User: My target is an archaeal Roadblock/LAMTOR2 domain-containing protein: MSQSAQYLDRVLENIMHTDKQIRYATIFDNDGNELSTKIRDGVEPFLNDADTKETLHYAANAWKIRRTFAPKIGKGKYVLAVYENLRRLTMPLGDKYLIMVTWGIDGGSSQIIEHLENMFSGDPTKDW

My starting nanobody is: QVQLQESGGGLVQPGGSLRLSCAASGFTVGKYEMSWVRQAPGEGREWVSDIFAGSTLGFYADSVKGRFTIARDNVKNTLYLLMDSLKSDDTAVYYCARVSVLLVLLTGNPIDHWGQGTQVTVSS

Predicted structure:
Amino acid sequence: MSQSAQYLDRVLENIMHTDKQIRYATIFDNDGNELSTKIRDGVEPFLNDADTKETLHYAANAWKIRRTFAPKIGKGKYVLAVYENLRRLTMPLGDKYLIMVTWGIDGGSSQIIEHLENMFSGDPTKDW
Amino acid sequence: QVQLQESGGGLVQPGGSLRLSCAASGFTVGKYEMSWVRQAPGEGREWVSDIFAGSTLGFYADSVKGRFTIARDNVKNTLYLLMDSLKSDDTAVYYCARVSVLLVLLTGNPIDHWGQGTQVTVSS
């Protein structure tokens, strides 16, 4: 197991500890390929693997477009999708990666978002 | 400019305790992931512990779990490593490090800044 893989696993484990309602966290690239993924034990996914992959592809393409507007309106920070049964957040990690986190409707959305923003706010490589 | 200065090392008997400090300047320690890494004579560097930005939850290598505690003081802009029940195998130079998730993704190396290190020696 590479040191990079072990490190990303700890990043996701920290995220999963933010709130018991967090169901799924993944770091993925611009093609929708997952680099590291955590699923809470005992959680039944709402989406199957194919649907999950499609949503990651969609998120990556949407963020590619959002980045083109950054010179005019600033860098996008995150997108929160609010469903009847799920909250879903995507956030860019530089230009080539993203993170996606989902949680149940009883999760503390403001606290989860604040934690994720704090976790990545001071990264000196954001501008590359 | 980013600077990290470790202190608090020394000579201690097995079973003893030490508290290492890492004074940070040029950045806010609470806004970054911070780590302790150690290097024993003739060995490679070993990850010891990290604490993520915005979190009080520490992670530990199996070799130190239950004996070491990582913490930070955002008022003093200082990272700590509280070491209890020290063993001879804990003898090493201990480094404070600033860590970047994006640097891991870009280069495979998580550490963007190192301190100078502080020596911990555990011997009878």

How does it sit on the target?

Expert: All structures and outcomes here are computed predictions, untested by experiment. Numbering runs sequentially along each chain, not by an antibody scheme.

The nanobody lies against the target helix carrying S4, Y7, R10 and N14. In CDR2, D50 forms a salt bridge with target R10, while F52 and F59 rest against the helix. CDR1's E33 hydrogen-bonds to target Y7. A hydrophobic stretch of CDR3, V101 to L106, spreads from this helix to target L93, Y97 and W128.

User: Can I order F52L with S100N without worrying about losing binding?

Expert: No, predicted binding drops, so the starting design remains the current lead. Binder F52 touches target Y7, R10, V11, N14 and M119, and binder S100 hydrogen-bonds to target D123. The variant cannot be placed reliably, so its contacts offer no explanation, and neither mutation can be singled out.

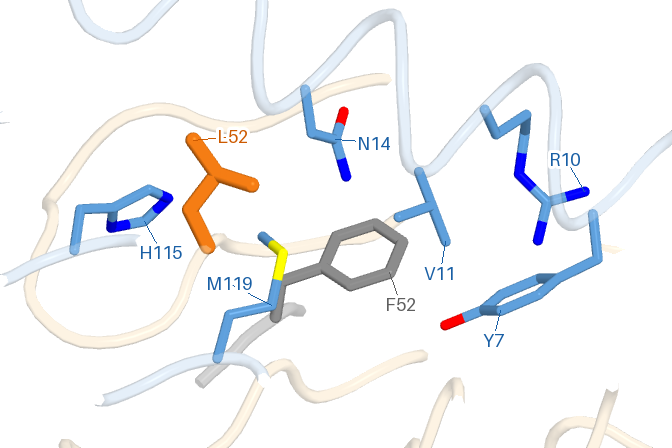
F52L near target Y7, V11, N14 and M119, with the old side chain gray, the new one orange and target residues blue. The close-ups each come from a single predicted structure, whose polar contacts are dashed; some don't hold up in repeat predictions, and the text doesn't count them.

User: Should L106E with I111V be avoided?

Expert: No, the pair boosts modelled binding and becomes the current lead. Binder L106 leans on target W128, whereas E106 just grazes target Y97. Binder position 111 makes no lasting contact either way. Glutamate may suit a partly exposed spot, though this variant does not separate the mutations.

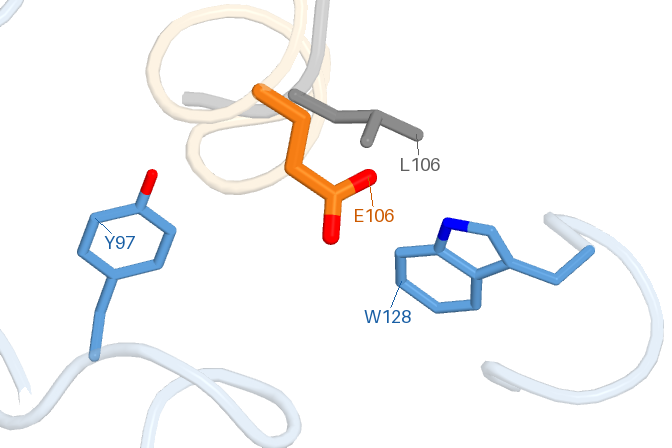
L106E beside target Y97 and W128.

User: Is F52S an upgrade?

Expert: No, more of a predicted sidegrade, so F52 stays. Serine exchanges the ring's contacts with target R10, V11, N14 and M119 for a hydrogen bond to N14. A polar contact can apparently compensate for lost packing here.

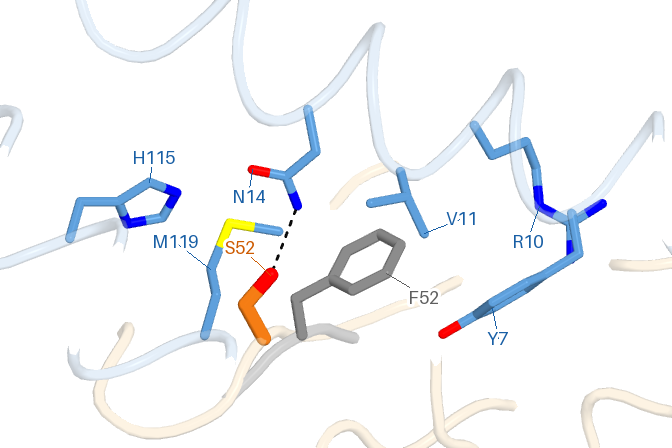
F52S among target R10, V11, N14 and M119.

User: For binding to the target, is the E106I variant an upgrade or a downgrade?

Expert: A predicted downgrade, and E106 is kept. Isoleucine brushes target T125 instead of Y97. Such faint contacts explain little, but together with the earlier leucine, the result suggests that this position prefers glutamate to a hydrophobic side chain.

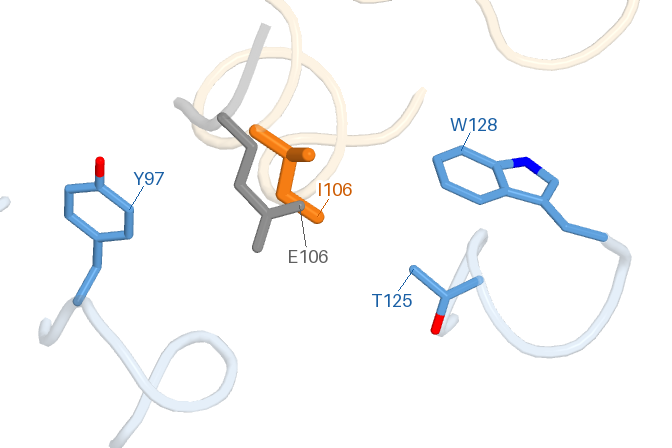
E106I with target Y97, T125 and W128.

User: Can I order V104A without risking binding?

Expert: Yes, binding is expected to improve, and this becomes the current lead. Valine presses against target S4, Y7 and L8. Alanine keeps the Y7 contact, and its backbone hydrogen-bonds to S4, although binder G108 loses its own bond to that serine. The smaller side chain probably lets the loop settle against the helix.

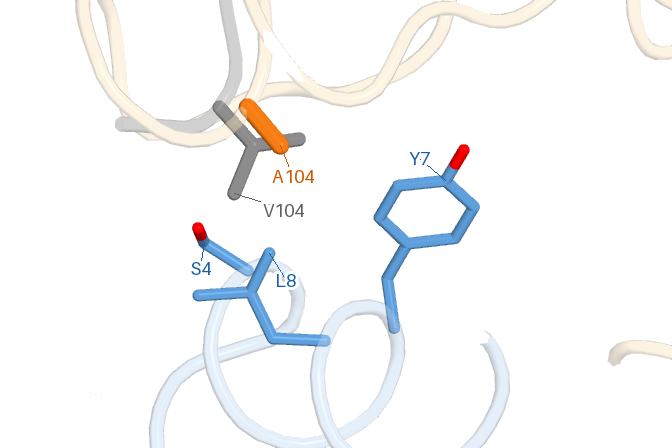
V104A against target S4, Y7 and L8.

User: Should I avoid K31Y with S55L?

Expert: Not necessarily; the pair is computed to be neutral and is not carried forward. Binder K31's backbone hydrogen bond to target S121 gives way to a glancing tyrosine contact. Binder S55 hardly reaches target H115, while leucine rests on H115 and N118. The loss and gain may cancel.

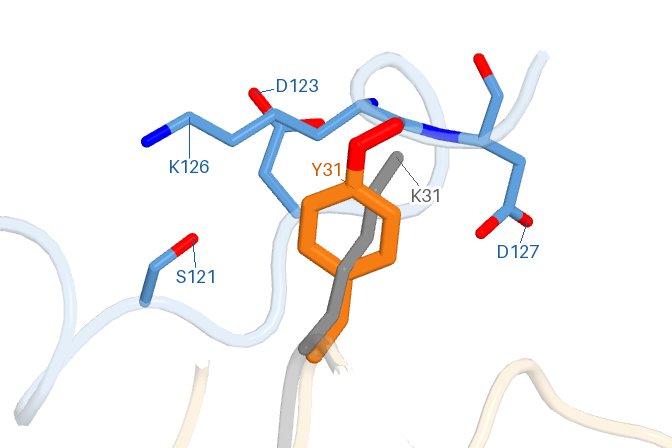
K31Y near target S121, D123, K126 and D127.

User: Is A53P an upgrade?

Expert: No, predicted binding is about level, so A53 stays. Alanine touches target M119 and proline the neighboring N118, seemingly an even trade along the same helix.

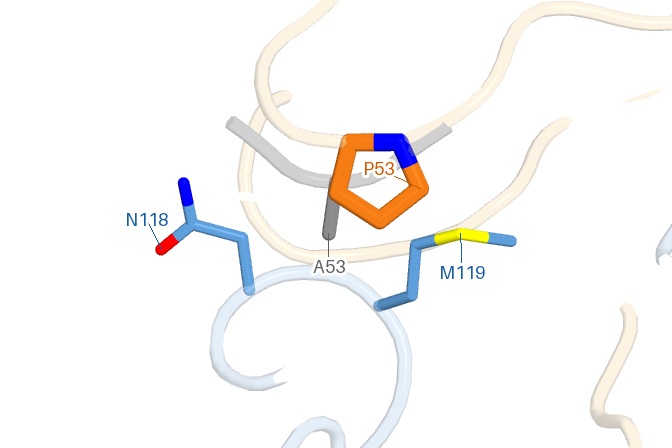
A53P beside target N118 and M119.

User: Is the E33W variant an upgrade or a downgrade for binding?

Expert: Neither; it is modelled as a sideways move, leaving the current lead unchanged. Tryptophan covers target Y7 and V11 but gives up glutamate's hydrogen bond to Y7. Binder V101 and A104 also lose hold of that tyrosine, while binder Y32, S100 and G108 gain hydrogen bonds. The large ring seems to redistribute contacts without net benefit.

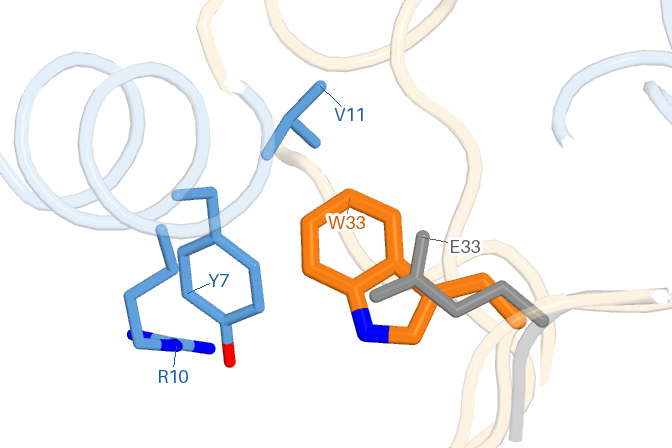
E33W with target Y7, R10 and V11.

User: Can I order L103A with A104L and expect to keep binding?

Expert: No, binding is predicted to fall, so both are set aside. Shortening binder L103 removes its contact with target W128. Leucine at 104 reaches target S4, Y7 and L8 but lacks alanine's backbone hydrogen bond, and binder L105 loses target L8 and I27. Crowding at 104 is plausible, but either mutation could be responsible.

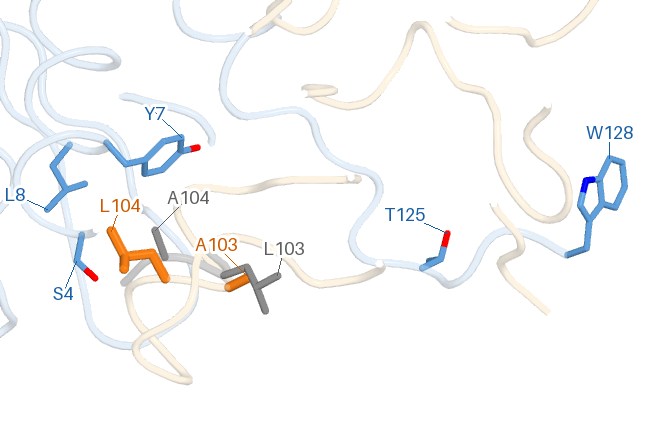
A104L and L103A with target S4, Y7, L8 and W128.

User: Should F52P with V101I be avoided?

Expert: Not necessarily; predicted binding holds steady, and the current lead stands. Proline keeps phenylalanine's contact with target N14 but loses V11 and M119. Isoleucine, like valine, meets target Y7, V11 and F120, though without the backbone hydrogen bond to Y7. Again, the binder's ring at 52 looks dispensable.

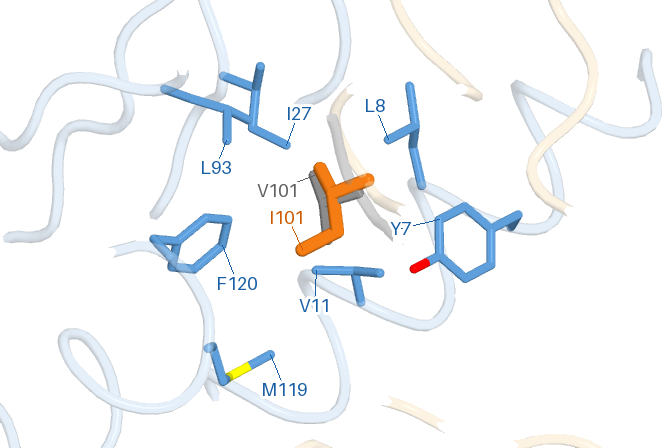
V101I among target Y7, V11, M119 and F120.

User: Is A104I an upgrade?

Expert: No, it is a large predicted downgrade, so A104 stays. Isoleucine contacts target S4, Y7 and L8, but alanine's backbone hydrogen bond to S4 disappears, as does binder V101's bond to target Y7. With valine, leucine and isoleucine variants all trailing alanine, bulk here probably keeps the loop from seating well.

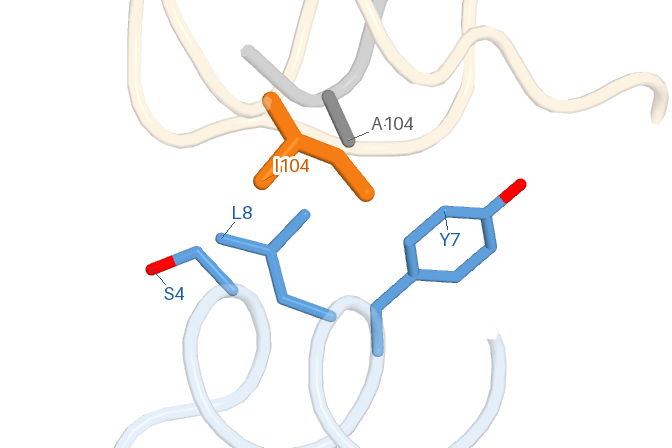
A104I against target S4, Y7 and L8.

User: For binding, is E33S with F52Q an upgrade or a downgrade?

Expert: An upgrade in the predictions, and the pair joins the current lead. Binder E33's hydrogen bond to target Y7 is lost, as serine only skims that residue. Glutamine at 52 now supplies such a bond while keeping phenylalanine's contacts with target V11, N14 and M119. Serine may make room for glutamine, but neither can be credited alone.

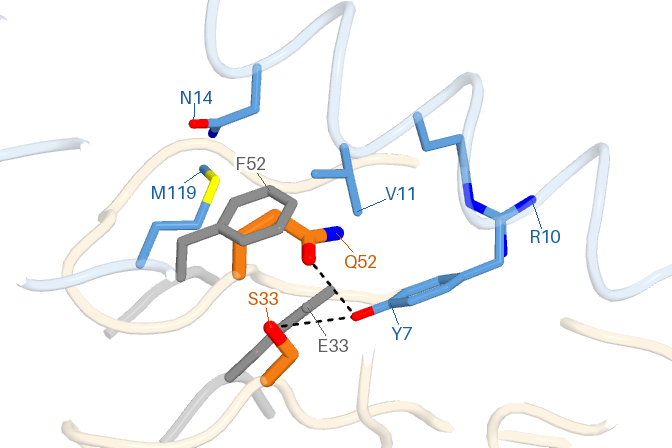
F52Q and E33S around target Y7, V11, N14 and M119.

User: Can I order K31N with D50K without worrying about binding?

Expert: No, computed binding falls sharply, and neither is kept. Lysine at 50 loses aspartate's salt bridge with target R10 and touches Y7 instead. The nanobody shifts, and its Q52 loses the bond to target Y7. Binder position 31 makes only faint contact either way. Placing a positive charge near arginine is the likelier cause, though it is not isolated.

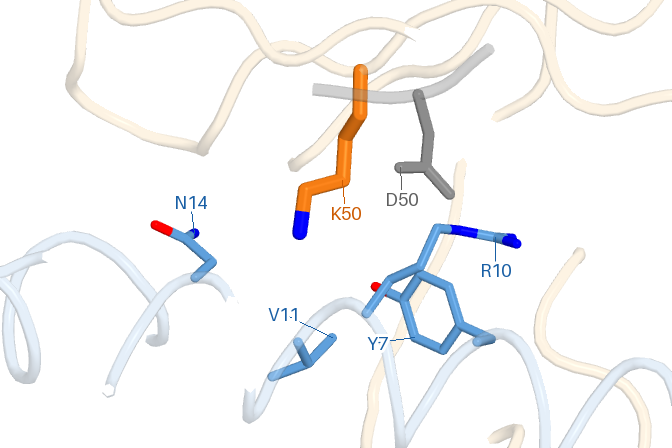
D50K near target Y7, R10, V11 and N14.

User: Should G108P be avoided?

Expert: No, it boosts predicted binding and becomes the current lead. Glycine scarcely meets target S4, whereas proline's backbone hydrogen-bonds with target Q3 and S4 at the start of the helix. Proline restricts the backbone and may hold its carbonyl ready to accept these bonds. Binder A104 loses its bond to target S4, so that particular bond appears replaceable.

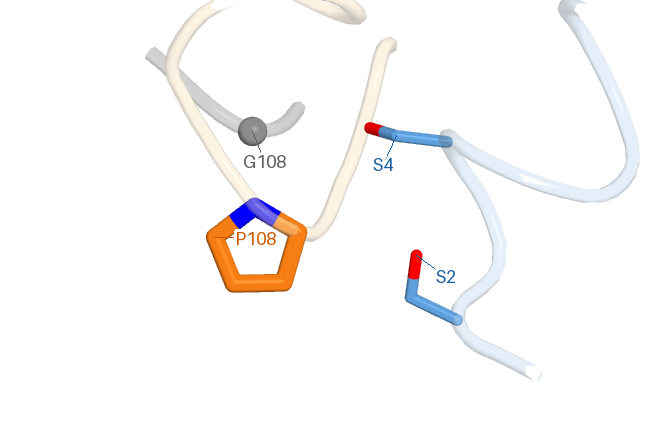
G108P beside target S2 and S4.

User: Is A53S with L105Y an upgrade?

Expert: No, a modelled downgrade, so the current lead stands. Serine retains alanine's contact with target M119 and adds a hydrogen bond to its backbone. Tyrosine retains leucine's contacts with target L8, I27, L35 and Y97 and adds a bond to S36. However, binder A104 loses target Y7, and binder E106 loses target Y97. The new bonds may not repay burying polar groups and disturbing neighbors, though each mutation's share is unclear.

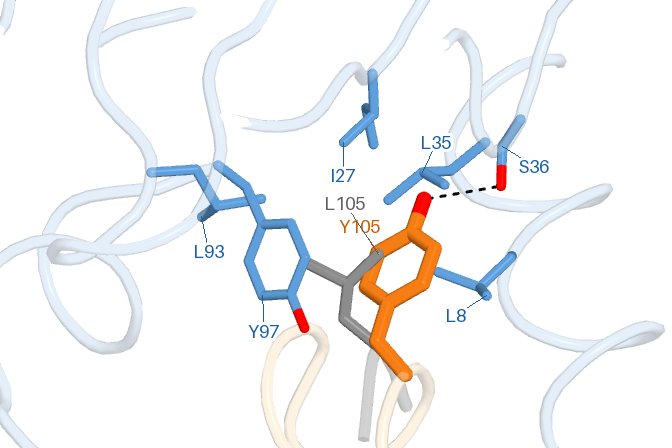
L105Y among target L8, I27, L35, S36 and Y97.

User: Which design comes out best overall?

Expert: The one carrying E33S, F52Q, V104A, L106E, G108P and I111V. It is predicted to bind far better than the start, with a confidently modelled interface.

Its sequence is: QVQLQESGGGLVQPGGSLRLSCAASGFTVGKYSMSWVRQAPGEGREWVSDIQAGSTLGFYADSVKGRFTIARDNVKNTLYLLMDSLKSDDTAVYYCARVSVLLALETPNPVDHWGQGTQVTVSS

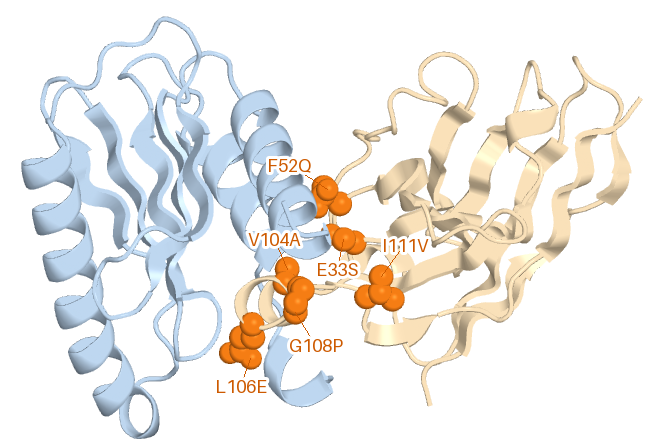
The final complex, with the target pale blue, the binder pale orange and side chains that differ from the start as orange spheres.

User: What does this target want from a binder?

Expert: The predictions favor a close fit along the target's first helix. Binder D50 offers target R10 a negative charge, flanked by the binder's aromatic W47 and F59. The binder's polar S33 and Q52 work as a pair: in the final model, serine makes the hydrogen bond to target Y7 while glutamine lies against target V11 and N14.

In CDR3, they favor a small alanine at 104, glutamate at 106 to meet target Y97, and proline at 108 by the start of the helix. Hydrophobic side chains supply the packing, with binder V101 on target Y7 and F120, binder L102 and L103 on target W128, and binder L105 on target L8, I27, L35 and Y97.

They argue against bulk at binder position 104 and a hydrophobic residue at 106. Less certainly, because these mutations come in pairs, they disfavor a positive charge at 50, trimming L103, F52L with S100N, and A53S with L105Y. Extra contacts alone do not ensure better predicted binding, especially when neighboring residues lose theirs.